Student: The target is a nucleotidyltransferase domain-containing protein from a Thermoproteota archaeon: MEDIIKPLSSRKEVLFAFLFGSAARGEASSLSDVDIGVFLDPSLSEEDMLEVLMEIASQLKVGIKGDLVLLNKASPSLAFEVIRGRALVVRDERALKEFVHRTLKIYHDRRHYDLRWARRILSR

The starting nanobody, numbered sequentially along its chain, is: QVQLVESGGGSVQAGGSLRLSCAASGSISSFNNVAWFRQAPGKGREGVAVIGLGTTYGDAVKGRFTISQDNAKNTLYLQMNSLKPEDTAMYYCAAISPYRINLTGLNPGSYDYWGQGTQVTVSS

Computed backbone of the complex, before any changes:
Amino acid sequence: MEDIIKPLSSRKEVLFAFLFGSAARGEASSLSDVDIGVFLDPSLSEEDMLEVLMEIASQLKVGIKGDLVLLNKASPSLAFEVIRGRALVVRDERALKEFVHRTLKIYHDRRHYDLRWARRILSR
Amino acid sequence: QVQLVESGGGSVQAGGSLRLSCAASGSISSFNNVAWFRQAPGKGREGVAVIGLGTTYGDAVKGRFTISQDNAKNTLYLQMNSLKPEDTAMYYCAAISPYRINLTGLNPGSYDYWGQGTQVTVSS
Repeated sequence: MEDIIKPLSSRKEVLFAFLFGSAARGEASSLSDVDIGVFLDPSLSEEDMLEVLMEIASQLKVGIKGDLVLLNKASPSLAFEVIRGRALVVRDERALKEFVHRTLKIYHDRRHYDLRWARRILSR
Repeated sequence: QVQLVESGGGSVQAGGSLRLSCAASGSISSFNNVAWFRQAPGKGREGVAVIGLGTTYGDAVKGRFTISQDNAKNTLYLQMNSLKPEDTAMYYCAAISPYRINLTGLNPGSYDYWGQGTQVTVSS
């Protein structure tokens, strides 16, 4: 974990980061199955965010399996999976709380809409 | 909206060579991982070669296969030398979203875009 956390925590662009997926649920048997989500300073341009993402990936230990994902661009369903994981780095707690709140609101609204819409279409 | 089209498959005797090509409809340089996978009958998809942070090869092909790309032509290549009957498979070109980086590159579940495949058959 230290060799994953250090590349993340050493960069001020990283406002927070999560371990998610099978490793976060305790399903992984080794460190090789690691999915990491990073939320970068939203004042960065998309081009700068992608450059930072690539730099972080290059600093991670060779042979670590899994994905590094930019949370600033995550779909609602991916964002929901991420927040059910484990926080690795929290530099900006306000940004994290806003992300969690937004994710839960969007996920609830989308799920509620999908179920109601499906019932109306499929019923009777 | 990316289309990937493989070509260059065929039949060859053991010890022979083939060169696979994968033409991309969009800019291939915009992907963080581009790769070749293969699938033999009755088996799962297996990572063959990846260009990502660096170049990674599956253990079964290391030293015999070479992945390369030509960004000007939007084409990914796989040079396959010293072919063995065990290399017989459907070969697929794949690419990953710019907002995601697969740290090893060999996990097919992380790839978003896939070609239809090209058959390689190696006779003894």

Tutor: All structures and binding effects here are computed estimates, untested by experiment.

Student: The first candidate is L103->E. This CDR3 leucine rests against target A57, L60, I64 and G66. What is your best estimate: does the mutation strengthen, weaken or preserve binding?

Tutor: It weakens it greatly, by this estimate, so the starting design remains the incumbent, our best so far. No reliable complex emerges, probably because burying a charge in that largely nonpolar patch is costly.

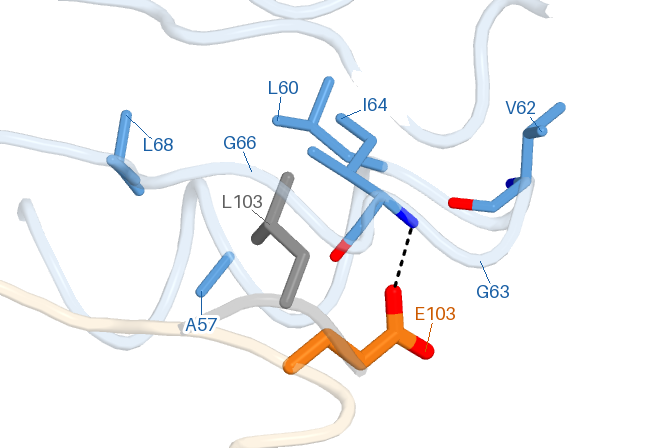
L103->E beside target A57, L60, I64 and G66, with the old side chain gray, the new one orange and target residues blue. These views use one predicted model apiece and draw its polar contacts as dashes; a bond that most other predictions lack is treated as absent in the text.

Student: Next come L53->I in CDR2 and T104->E in CDR3. Binder L53 touches target A57, and T104 touches target K65. Upgrade or downgrade?

Tutor: A predicted upgrade, and the new incumbent. Both replacements keep the same partners. Glutamate may complement the positive charge of K65, but no salt bridge appears, and neither mutation can be credited alone.

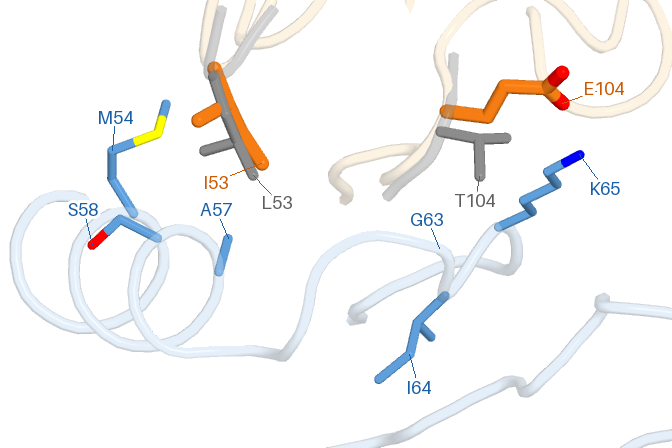
L53->I and T104->E with target A57 and K65.

Student: Binder I101 contacts target L53, M54 and A57, while binder N102 hydrogen-bonds to target D67. Does I101->Y with N102->D favor or disfavor binding?

Tutor: It strongly disfavors predicted binding, and the incumbent stays. With no dependable placement, I can only infer that tyrosine crowds the target helix, aspartate repels D67, or both.

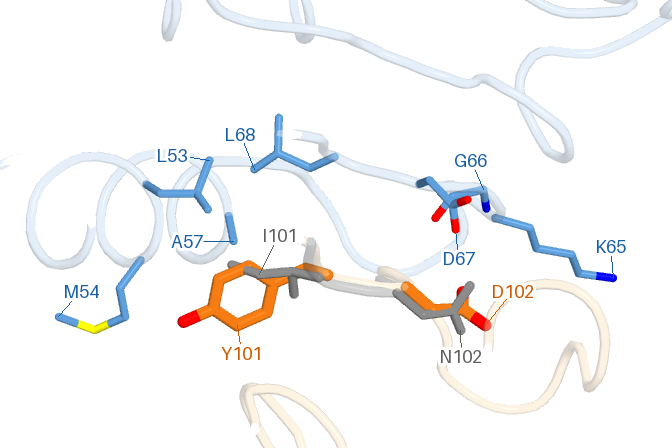
I101->Y and N102->D with target L53, M54, A57 and D67.

Student: Binder Y99 lies against target E46, L50, L70 and K73, and binder R100 forms a salt bridge with target D67. Is Y99->M with R100->P stronger than the incumbent?

Tutor: No, it is predicted to be far weaker, with no convincing bound arrangement. The aromatic ring and positive charge both go, and proline may distort a stretch of CDR3 whose backbone pairs with the target's strand.

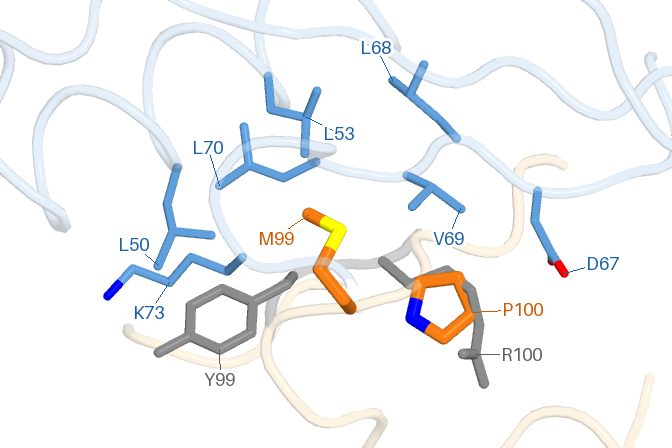
Y99->M and R100->P with target L50, D67, V69 and L70.

Student: Binder Y99 also hydrogen-bonds to target E46, as binder S110 does to target D67. Is Y99->S with S110->G tighter or looser than the incumbent?

Tutor: Much looser, as modeled, and its position on the target is unresolved. Serine is probably too small to replace the ring's packing, while glycine has no hydroxyl to offer D67.

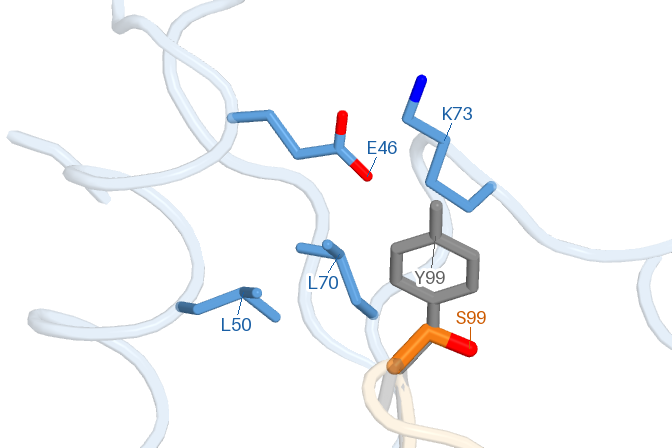
Y99->S with target E46, L50, L70 and K73.

Student: Y99->F removes the hydroxyl that bonds to target E46, and I101->N changes the residue against target L53, M54 and A57. Would you estimate that the pair strengthens, weakens or preserves binding?

Tutor: Weakens it sharply, by this estimate. There are no trustworthy new contacts to inspect. A polar amide may suit that greasy helix face poorly, and the missing hydroxyl could add to the cost.

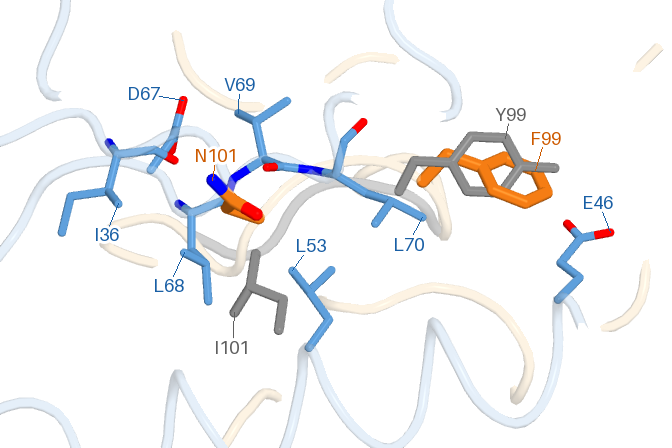
Y99->F and I101->N laid onto the earlier design's pose, with target E46, L53, L68 and L70.

Student: R100->Y replaces the arginine that touches target V69 and pairs with D67. Is that an upgrade or a downgrade?

Tutor: A large predicted downgrade, with no well-defined complex. This mutation comes alone, so the arginine itself appears important, most likely because a neutral ring cannot replace its salt bridge.

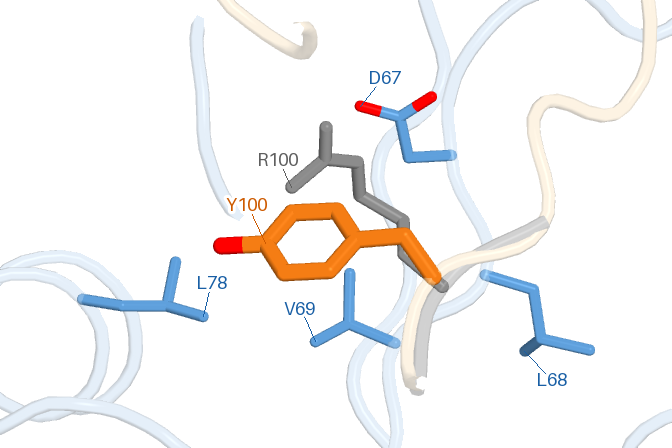
R100->Y with target D67, L68, V69 and L78.

Student: Binder N33, in CDR1, has no lasting target contact, and binder I53 touches target A57. Comment on whether N33->Q with I53->L favors binding.

Tutor: It favors predicted binding, and both mutations join E104 in the incumbent. The restored leucine meets target M54, A57 and K61, with a backbone hydrogen bond to K61. That broader fit may help, though Q33, still without a steady partner, could contribute indirectly.

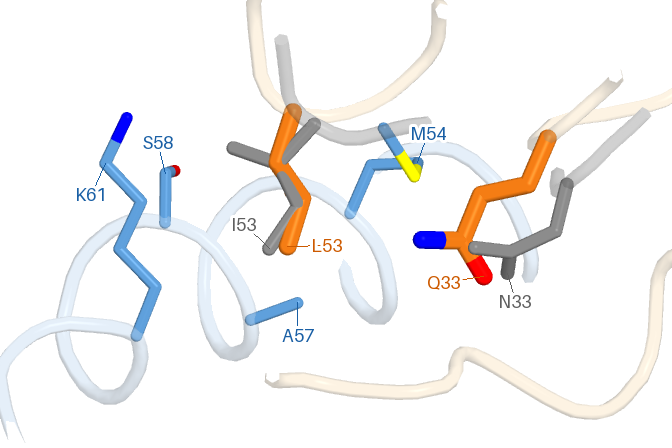
I53->L and N33->Q with target M54, A57, S58 and K61.

Student: Binder N102 hydrogen-bonds to target D67 and the backbone of G66. Is the N102->Y candidate stronger than the incumbent?

Tutor: No, it is expected to be much weaker, and it cannot be placed with confidence. The compact amide probably fits a hydrogen-bonding geometry that a bulky ring cannot reproduce.

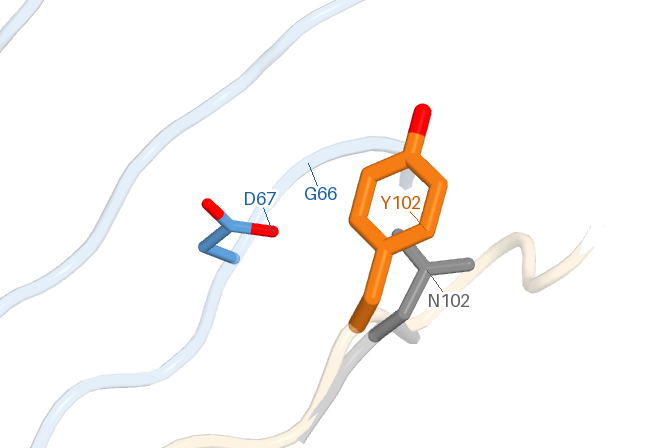
N102->Y with target G66 and D67.

Student: Y99->W enlarges the ring lying against target E46, L50, L70 and K73. Tighter or looser?

Tutor: Looser in the prediction, so tyrosine stays. Tryptophan keeps those neighbors and the backbone hydrogen bond with target L70, but loses the hydrogen bond to E46. That suggests the tyrosine hydroxyl adds something beyond packing.

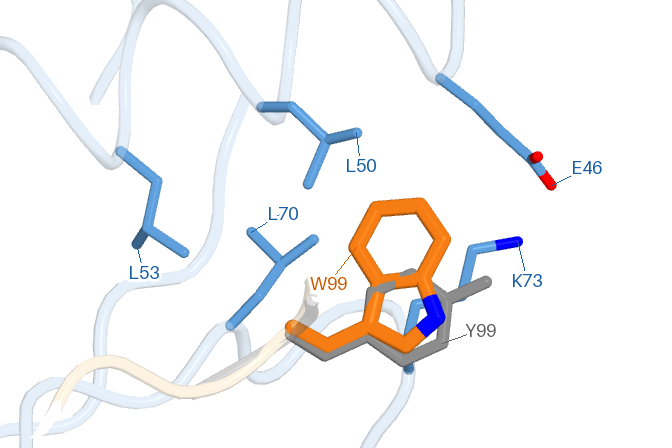
Y99->W with target E46, L50, L70 and K73.

Student: Neither binder G58, in CDR2, nor N107, in CDR3, touches the target consistently. What is your estimate for G58->T with N107->D?

Tutor: Binding strengthens, by this estimate, and both carry forward. T58 still has no steady contact, and D107 sits near target D33, a like charge that would ordinarily repel it. The contacts do not explain this gain.

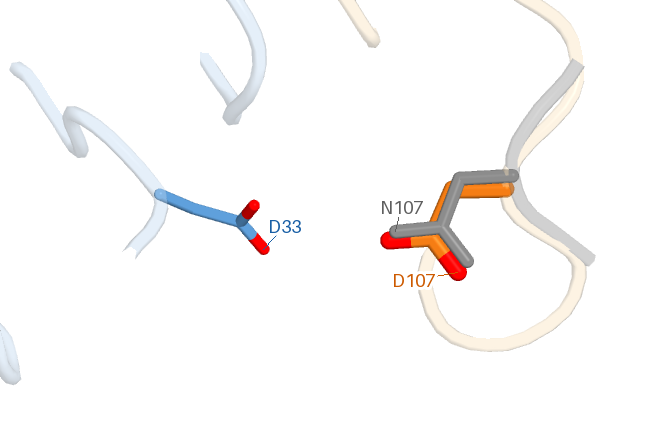
N107->D with target D33.

Student: Binder L53 now rests on target M54 and A57, and binder N102 bonds to target G66 and D67. Is L53->F with N102->D an upgrade or a downgrade?

Tutor: A steep downgrade, as computed. Phenylalanine keeps the leucine's partners, whereas D102 loses the hydrogen bonds and puts a negative charge beside D67. That makes aspartate the likelier cause, though the pair does not isolate it.

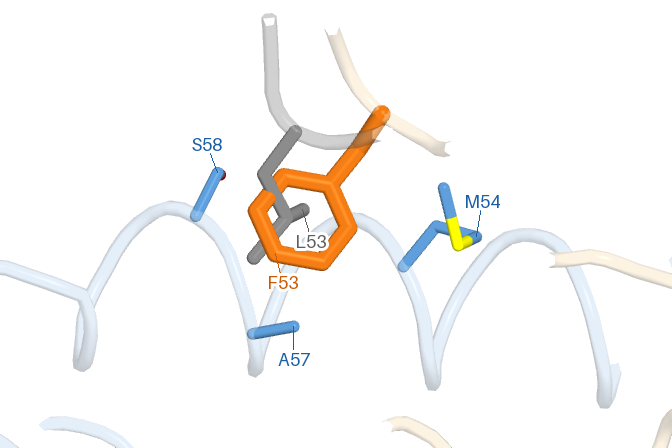
L53->F with target M54, A57 and S58.

Student: Y99->F and R100->T alter the binder's hydrogen bond partner for target E46 and its salt bridge partner for target D67. Do they favor or disfavor binding?

Tutor: They heavily disfavor it in the prediction. F99 retains the ring packing and backbone pairing, but not the bond to E46. T100 touches D67 without a salt bridge and no longer reaches target V69. Either set of losses could matter.

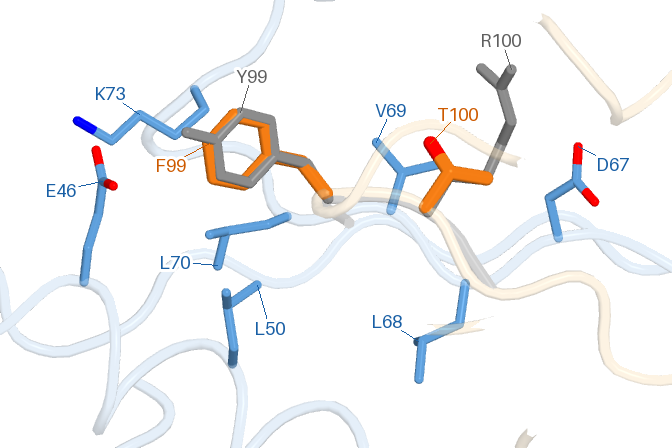
Y99->F and R100->T with target E46, L50, D67 and V69.

Student: Binder G52 only grazes target M54, while binder I101 sits against target L53, M54 and A57. Is G52->E with I101->T stronger than the incumbent?

Tutor: No, its modeled binding is far weaker. E52 merely brushes target M54 and K61. T101 touches target M54 and L68 but loses target L53 and A57, and binder L53 also loses A57. Poorer nonpolar packing on the helix is a plausible cause, arising from either mutation.

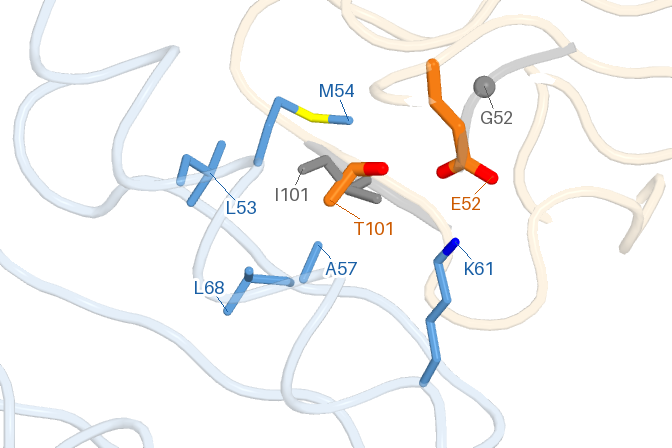
I101->T and G52->E with target L53, M54, A57, K61 and L68.

Student: I101->V shortens that same isoleucine, against target L53, M54 and A57, by a carbon. Tighter or looser than the incumbent?

Tutor: Tighter, by prediction, and valine is kept. It has the same packing partners and the same backbone hydrogen bond with target L68. The smaller branched side chain may fit with less strain, but the contacts alone show no reason.

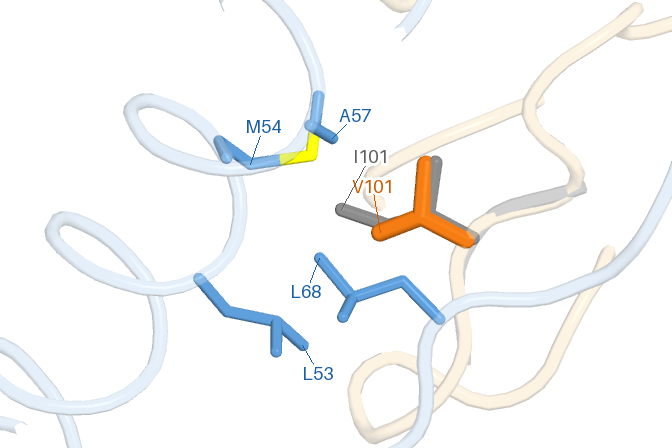
I101->V with target L53, M54, A57 and L68.

Student: Binder L53 now contacts target M54, A57, S58 and K61, and binder L103 contacts target A57, I64 and G66. Does L53->M with L103->F strengthen, weaken or preserve binding?

Tutor: Weakens it, by this estimate, so both leucines stay. Methionine keeps the same neighbors, while phenylalanine adds target I36, L60, K61, D67 and L68. Touching more need not mean fitting better: the ring may crowd the site, or flexible methionine may cost more to hold still.

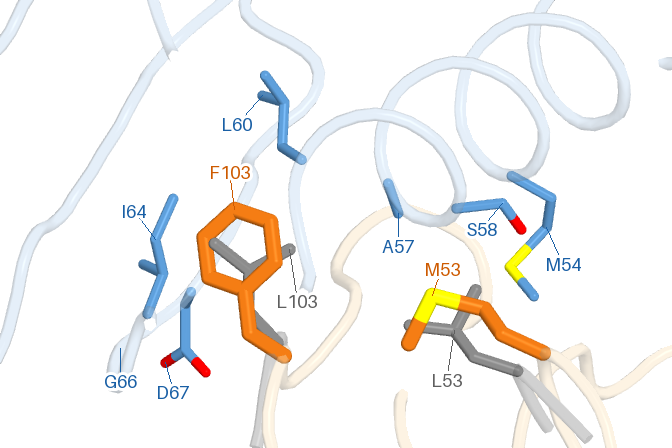
L103->F and L53->M with target M54, A57, L60 and I64.

Student: Binder E104 leans on target K65, and binder S110 hydrogen-bonds to target D67. Is E104->D with S110->G an upgrade or a downgrade?

Tutor: A major predicted downgrade. D104 keeps K65 and gains a backbone hydrogen bond with target I64, and binder L103 picks up D67. However, G110 hardly reaches D67, and binder N102 loses its bond to target G66. Disrupting that polar network probably outweighs the gains.

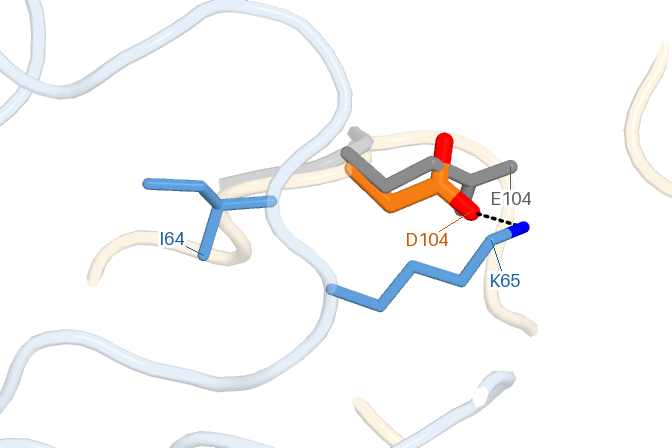
E104->D with target I64 and K65.

Student: Binder V101 sits on target L53, M54 and A57, next to the bonds from N102 to target G66 and D67. Comment on how V101->I with N102->D affects binding.

Tutor: It strongly disfavors predicted binding. Isoleucine adds packing against target L68 and binder L103 gains D67, but binder L53 loses target S58. D102 again trades its hydrogen bonds for a like charge near D67, which likely compounds the cost of giving up valine.

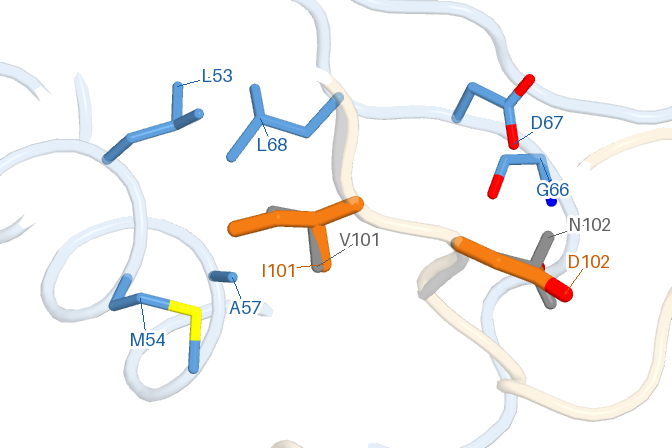
V101->I and N102->D with target L53, M54, G66, D67 and L68.

Student: Which design is best overall?

Tutor: The incumbent carrying N33->Q, G58->T, I101->V, T104->E and N107->D, with a confidently modeled interface and far better predicted binding than the start: QVQLVESGGGSVQAGGSLRLSCAASGSISSFNQVAWFRQAPGKGREGVAVIGLGTTYTDAVKGRFTISQDNAKNTLYLQMNSLKPEDTAMYYCAAISPYRVNLEGLDPGSYDYWGQGTQVTVSS

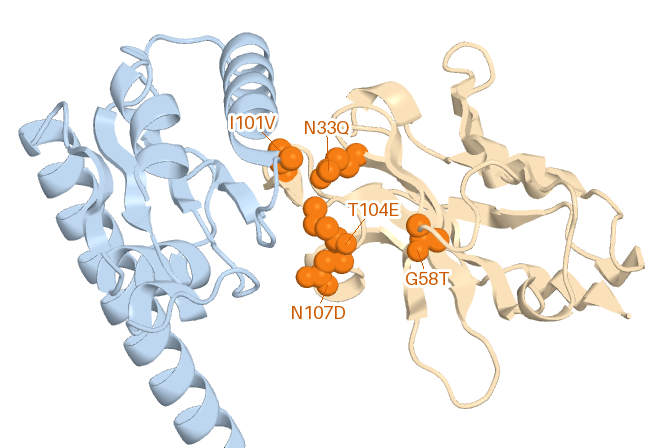
The whole final complex, with the target pale blue, the binder pale orange and side chains that differ from the start as orange spheres.

Student: What does this target want from a binder?

Tutor: The predictions favor a CDR3 whose backbone at 99, 101 and 103 pairs with target L70, L68 and G66. Tyrosine suits 99, offering both a ring for packing and a hydroxyl for target E46. Modest nonpolar side chains suit the target helix: valine at binder 101, and leucine at 103 and at CDR2 position 53.

Around target D67, they favor a salt bridge from binder R100 and hydrogen bonds from N102 and S110. Glutamate at 104 fits beside target K65, though its benefit, like those of binder Q33, T58 and D107, is never isolated.

They disfavor candidates with an acid at 102 or 103, a polar residue at 101, an aromatic ring anywhere from 100 to 103, or the loss of the side-chain bonds to target E46 and D67.